Designing a nanobody against a Bacillales post-transcriptional regulator

How can a binder cover exposed hydrophobic side chains without stranding the charges that lie among them? The site on our target, a post-transcriptional regulator from Bacillales, poses this problem: its helices present tryptophan, leucine and methionine beside several glutamates. Nonpolar groups gain by leaving water, whereas a carboxylate needs water or a polar partner.

Target sequence: METDDRPMTEEEWVATIEYLCNSKAEEFHLFGYEHVSGEEIWLCVSEKYGKTGQPAKHQVVNDILSLKVTKFMNFMTLSAFKGTHF

Starting nanobody: QVQLVETGGGLVQPGGSLRLSCAASGFKLFEFSMGWARQVPGKGLEWVSRINPFNRTYYQDSVKGRFTISRDNAKSTVYLQMNSLKPEDTAVYYCAKITEIGGRETVLWGQGTQVTVSS

In silico complex, binder last:
Amino acid sequence: METDDRPMTEEEWVATIEYLCNSKAEEFHLFGYEHVSGEEIWLCVSEKYGKTGQPAKHQVVNDILSLKVTKFMNFMTLSAFKGTHF
Amino acid sequence: QVQLVETGGGLVQPGGSLRLSCAASGFKLFEFSMGWARQVPGKGLEWVSRINPFNRTYYQDSVKGRFTISRDNAKSTVYLQMNSLKPEDTAVYYCAKITEIGGRETVLWGQGTQVTVSS
């Protein structure tokens, strides 16, 4: 009898992040933001990890699930300004 | 400062292999899509391969099955394994950091490394 309580592999964890980010993007589509991608969700959530590294898995999950559309839209706005600023 | 430095280019005979490395600094690799493009002499720049933050990979048709992109987030390094090399693969290869926001794509390029496939 093999247990399935083993720790997630890196591949399984990355697939979990992808699923959650895509699901969050679909949630934002319901608010009328139809072109949001899971990659953009990830870029928004992971921005703060650039300084500290990726936190514990449960914290990453919480950060994705708790992301509000207003915070995401602010991120998109600020990122557009940074991209055109010299 | 954000920087991409490619190494591993060189001269190789047809059918040979090379592994290109791209050392990234000034940003965390796991946040971004990364890729490789090449400048063939006398022709324009063409993309070769991409890898997104979720490790989904994409390849130009002419290199599928021969080239493999990968990343090591802990070492901040992107790789391009090139097998079964052909003379038409001769080019300067550039590593790229790719950011797509709201349909706009921004690319940061490295310095490039020369790959020459010749008898």

Numbering runs sequentially along each chain and follows no antibody scheme. The structures and binding effects described here may be reasonable, but all are computed and none is measured. Each step modifies the best design so far and is compared with it.

1. We begin with N to H at position 52 in CDR2 and G to Q at position 102 in CDR3. N52 hydrogen-bonds to target E39, and the G102 backbone to target E40. The variant is predicted to bind far worse, and its placement on the target is uncertain. Larger side chains may disturb either bond.

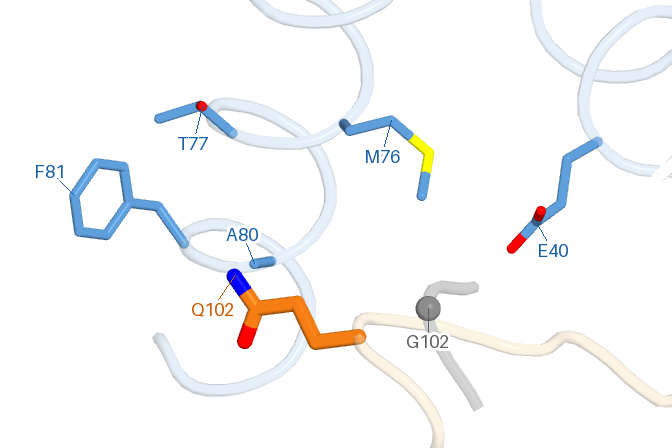
G to Q at position 102, overlaid on the earlier pose near target E40 and M76, with the old residue gray, the new orange and the target blue. Each close-up shows one of several predicted models, with close polar atoms joined by dashes; the description keeps to bonds found in a majority of the models.

2. The swaps are F to I at position 30 in CDR1 and, in CDR2, P to F at position 53 and F to V at position 54. All three old residues touch target W42; F30 also meets target Y49, and F54 target I17, E18, C21, G38 and E39. The combination is predicted to be severely damaging. No reliable structure emerges, but losing two rings around the tryptophan is a plausible cause.

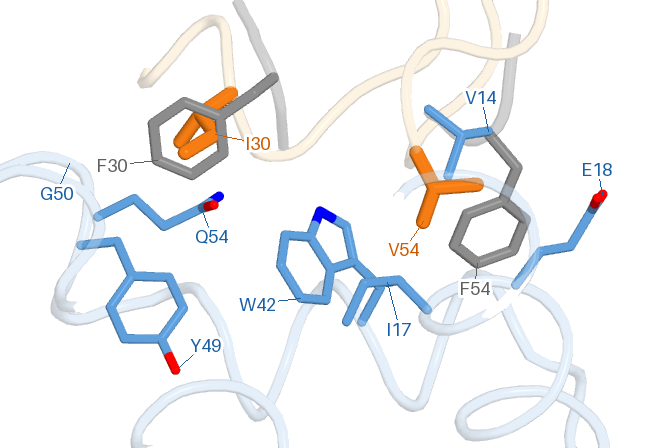
F to V at position 54 and F to I at position 30, with target I17, W42 and Y49.

3. Next come E to V at position 31, N to P at position 52 and G to Q at position 103. E31 contacts target S46 and bonds to the target G50 backbone, N52 bonds to target E39, and G103 grazes target E40. This is expected to be a much weaker binder. Its geometry is unresolved, though proline cannot donate asparagine's hydrogen bond.

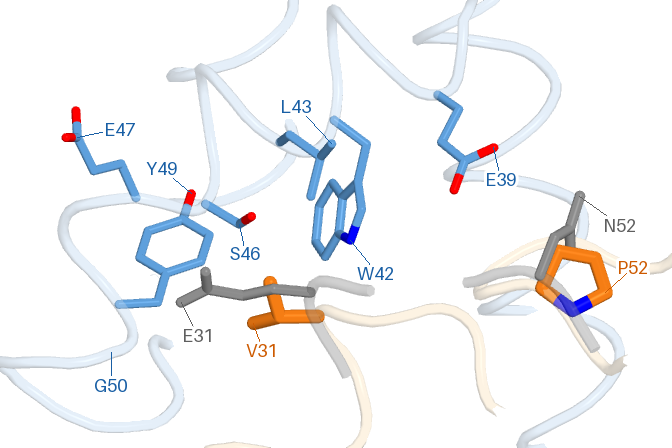
E to V at position 31 and N to P at position 52, with target E39, S46 and G50.

4. This step combines K to R at position 28, S to N at position 33 and N to R at position 55. K28 rests on target G50, while S33 and N55 skim target E39 and V14, respectively. The swaps are predicted to impair binding. Without a dependable pose, the cause is unclear.

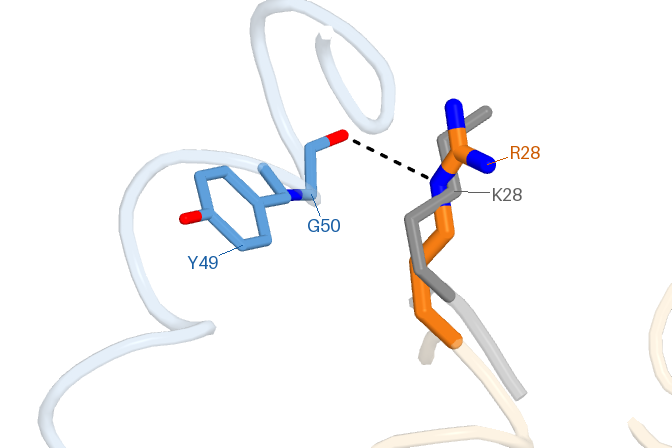
K to R at position 28, with target Y49 and G50.

5. Consider K to L at position 28 in CDR1, against target G50, and I to L at position 101 in CDR3, against target L43, M76 and S79. The pair is predicted to stabilize the complex and is carried forward. L28 adds target Y49 and G53, while L101 trades target S79 for E40 and F75. Better nonpolar packing at either position could explain the gain.

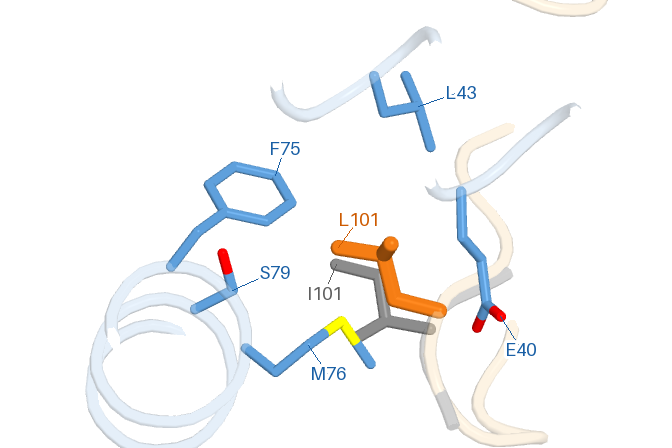
I to L at position 101, with target L43, F75 and M76.

6. Here we have E to N at position 31, F to L at position 32 and N to F at position 52. E31 meets target S46 and G50, F32 target L43, and N52 target E39. The set is predicted to be tolerated, leaving binding about level, and is not kept. L32 and F52 make only glancing contact, but N31 packs against target W42 with a backbone hydrogen bond, and binder F30 shifts toward target W13 and V14. These gains may offset the losses.

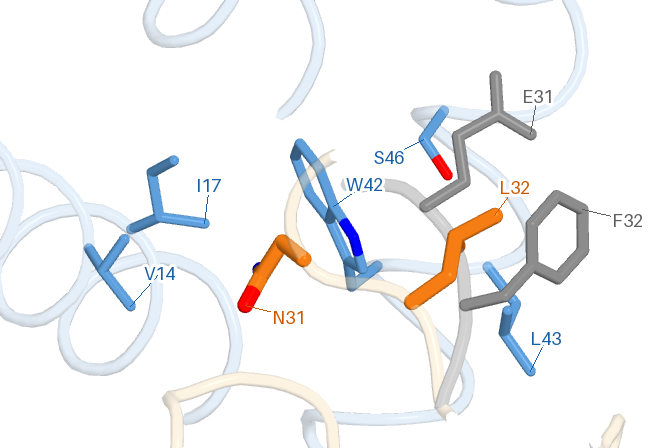
E to N at position 31 and F to L at position 32 near target W42 and L43, with the old binder overlaid on the new pose.

7. The swaps are F to D at position 30 and N to M at position 52. F30 lies against target W42, Y49 and Q54, and N52 bonds to target E39. Binding is predicted to be far worse. No trustworthy pose results, but aspartate is probably a poor substitute for a ring among aromatic neighbors.

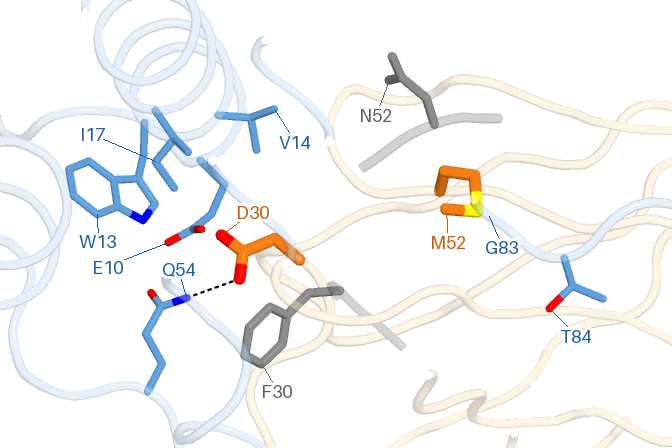
F to D at position 30 and N to M at position 52, with target W13, V14 and Q54.

8. Within CDR1, E to I at position 31 accompanies F to Y at position 32. E31 touches target S46 and G50, and F32 target L43. The result is expected to be a stronger binder and becomes the best design so far. I31 keeps the contact with target S46 and takes over from F30 the backbone bond to target W42; Y32 stays on target L43. Removing a negative charge near an acidic surface may help, although neither swap is tested alone.

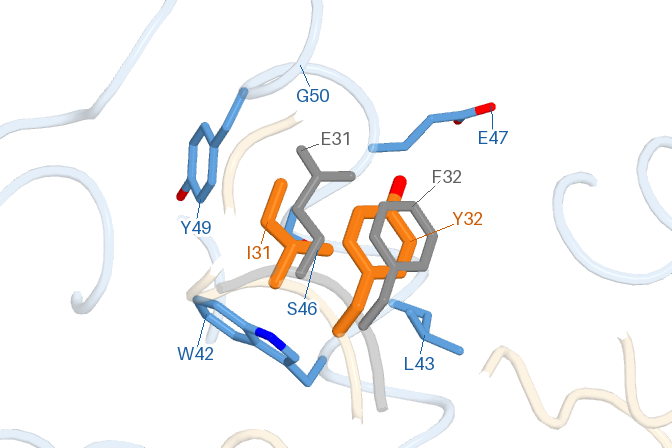
E to I at position 31 and F to Y at position 32, with target W42, L43 and S46.

9. Now take L to H at position 28, S to A at position 33 and T to I at position 99. L28 leans on target Y49, while S33 and T99 brush target E39 and L43, respectively. The trio is predicted to be advantageous, and all three are kept. H28 hydrogen-bonds to the target G50 backbone and touches target G53, as F30 now does. A33 has no lasting contact and I99 remains marginal, so the new bond is the most visible candidate explanation.

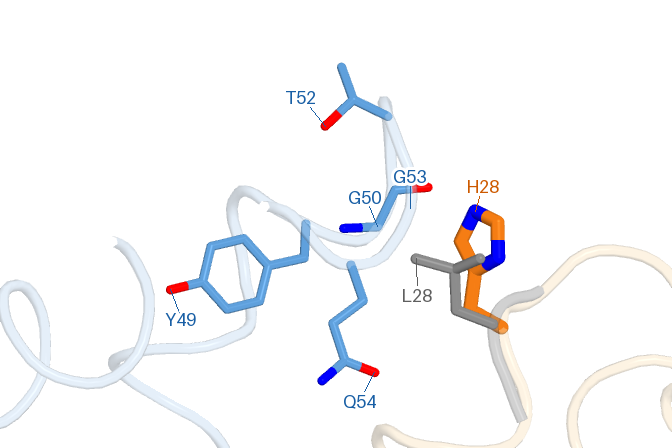
L to H at position 28, with target Y49, G50 and G53.

10. This step pairs I to T at position 31 with K to I at position 97 in CDR3. I31 engages target W42 and S46; K97 has no regular target partner. The pair is predicted to destabilize the complex greatly. T31 bonds to target S46, and binder V2, Y32, I97 and L108 gather on target F86. Positions 30 and 31 both lose their hold on target W42, which may outweigh those additions.

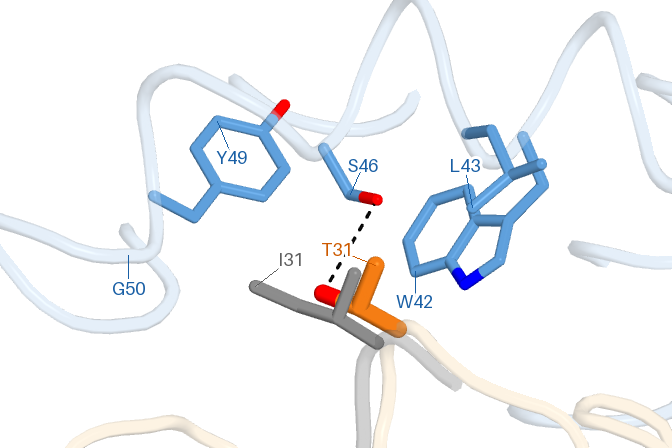
I to T at position 31, with target W42 and S46.

11. Next are I to V at position 31, beside target W42 and S46, and F to Y at position 54, whose ring sits among target I17, C21, W42 and their neighbors. A much weaker binder is expected. V31 preserves the isoleucine's contacts, whereas Y54 bonds to the target G38 backbone but loses target C21 and W42. The hydroxyl may pull the ring out of its niche.

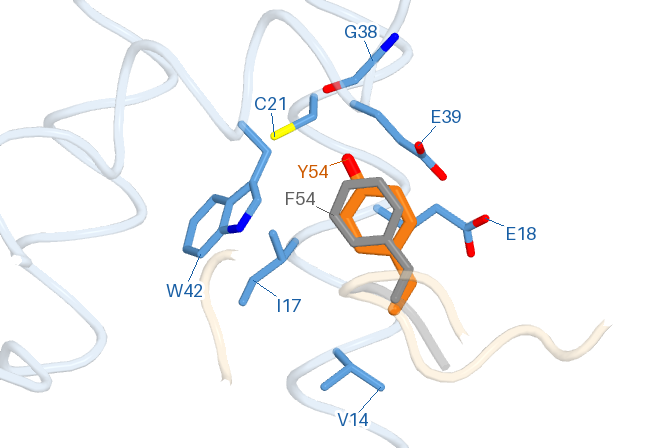
F to Y at position 54, with target C21, G38 and W42.

12. We turn to N to S at position 55, which grazes target V14, and T to I at position 106, which has no consistent contact. The variant is predicted to bind worse. S55 still grazes the same residue, I106 reaches target T84, and binder K97 and L101 engage target F86. These added contacts do not explain the decline.

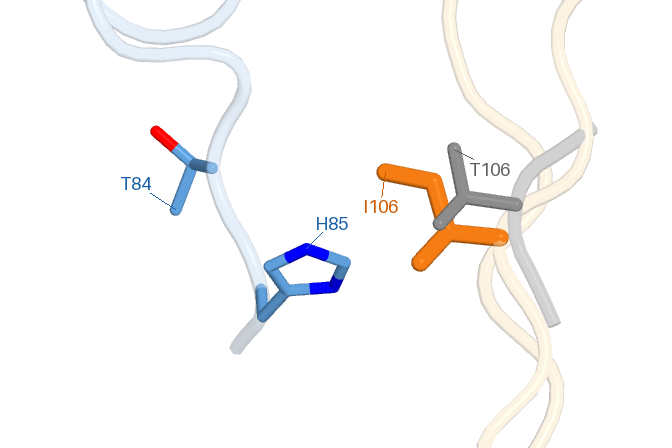
T to I at position 106, with target T84 and H85.

13. The swaps are R to H at position 56, G to F at position 102 and T to N at position 106. R56 forms a salt bridge with target E18, G102 bonds to target E40, and T106 lacks a steady partner. Together they are predicted to impair binding severely. The pose is uncertain, but shorter, mostly neutral histidine probably forfeits the bridge, and phenylalanine may crowd CDR3.

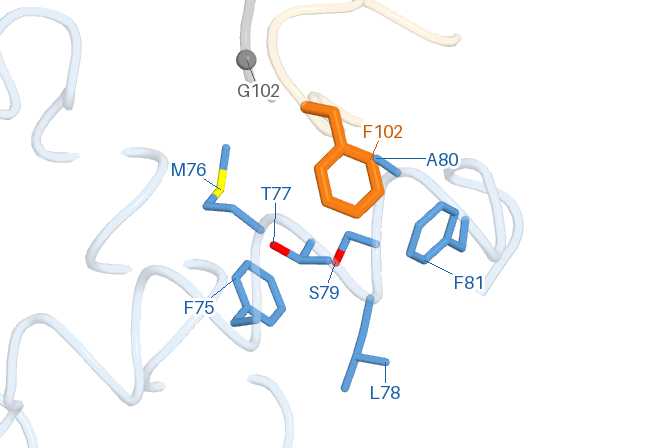
G to F at position 102, overlaid on the earlier pose near target F75, M76 and S79.

14. Here F to W at position 30 joins I to A at position 99 and T to L at position 106. F30 touches target W42, Y49, G53 and Q54, I99 skims target L43, and T106 has no firm contact. The set is predicted to be highly damaging. W30 keeps both aromatic partners but exchanges target G53 and Q54 for P55, and H28 also leaves target G53. A99 and L106 meet target F86. The larger ring may displace CDR1, or the CDR3 swaps may alter the fit.

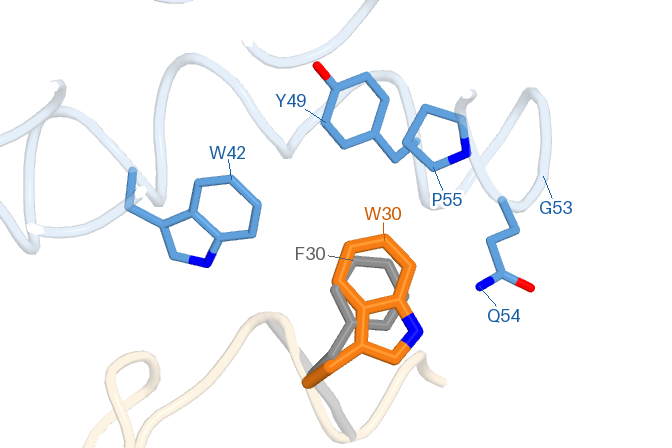
F to W at position 30, with target W42, Y49 and P55.

15. Consider F to Y at position 30, P to L at position 53 and G to N at position 102. F30 has the contacts just described, P53 rests on target E39 and W42, and G102 bonds to target E40. Strong destabilization of the complex is predicted. L53 adds target L43, and N102 keeps its bond while adding target M76. However, Y30 loses target Y49 and G53, and N52 no longer packs against target E39, suggesting a poorer fit for CDR1 and CDR2.

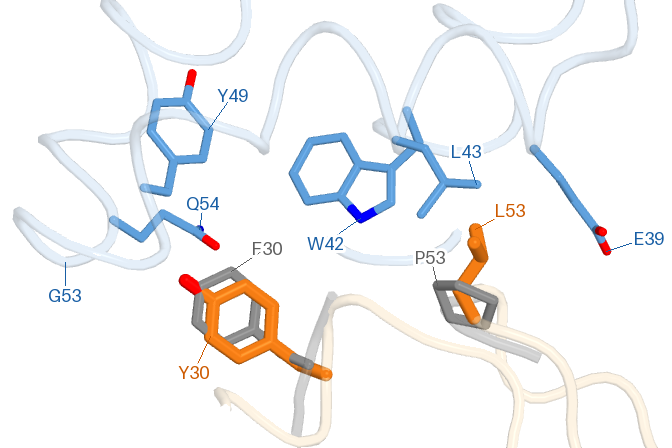
F to Y at position 30 and P to L at position 53, with target E39, W42 and Y49.

16. This step combines I to V at position 31 with L to G at position 101. I31 contacts target W42 and S46, and L101 target E40, L43, F75 and M76. The design is predicted to bind much worse. V31 loses the backbone bond to target W42, and G101 only brushes target E40. Since valine keeps that bond in step 11, removing the leucine may loosen the wider interface, though valine could contribute both times.

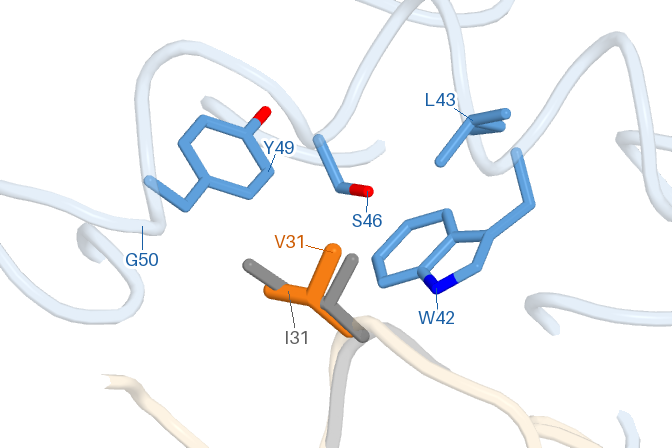
I to V at position 31, with target W42, L43 and S46.

17. The swaps are F to R at position 54, nestled among target I17, C21 and W42, and K to W at position 97, which has no stable contact. This is expected to be a far weaker binder. It cannot be placed reliably, but arginine may suit the partly nonpolar niche poorly despite the nearby glutamates.

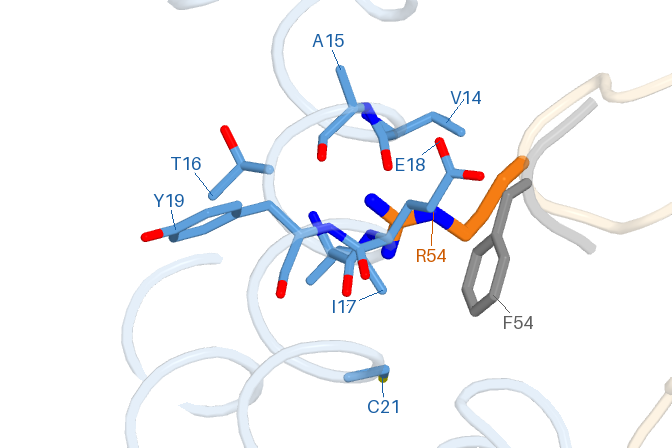
F to R at position 54, overlaid on the earlier pose near target I17, E18 and C21.

The best design overall comes from step 9 and is predicted to bind far better than the start. It carries H28, I31, Y32, A33, I99 and L101.

Final sequence: QVQLVETGGGLVQPGGSLRLSCAASGFHLFIYAMGWARQVPGKGLEWVSRINPFNRTYYQDSVKGRFTISRDNAKSTVYLQMNSLKPEDTAVYYCAKIIELGGRETVLWGQGTQVTVSS

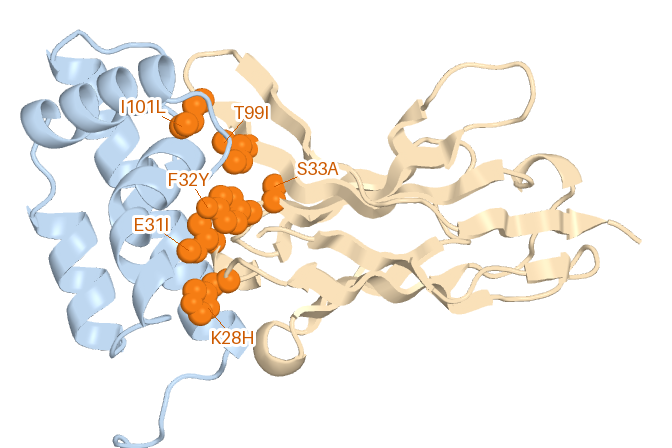
The final complex, with the target pale blue, the binder pale orange and side chains that differ from the start as orange spheres.

What does this target want? Every step changes several residues, so preferences at single positions are inferences. The predictions favor a nonpolar center: phenylalanines at binder positions 30 and 54 around target W42, isoleucine at 31 with its backbone bonded to that tryptophan, an aromatic ring at 32 on target L43, and leucine at 101 against target F75 and M76. Around it they favor polar partners, with H28 on the target G50 backbone, R56 on target E18, the G102 backbone on target E40, and N52 on target E39, although step 6 suggests this last bond can be compensated.

They disfavor combinations that shrink, enlarge or charge either phenylalanine, strip the side chain from position 101, or add bulk at 53 or 102. Extra contacts with the target's C-terminal tail bring no predicted gain in these variants, so avoid trading the packing around target W42 for them.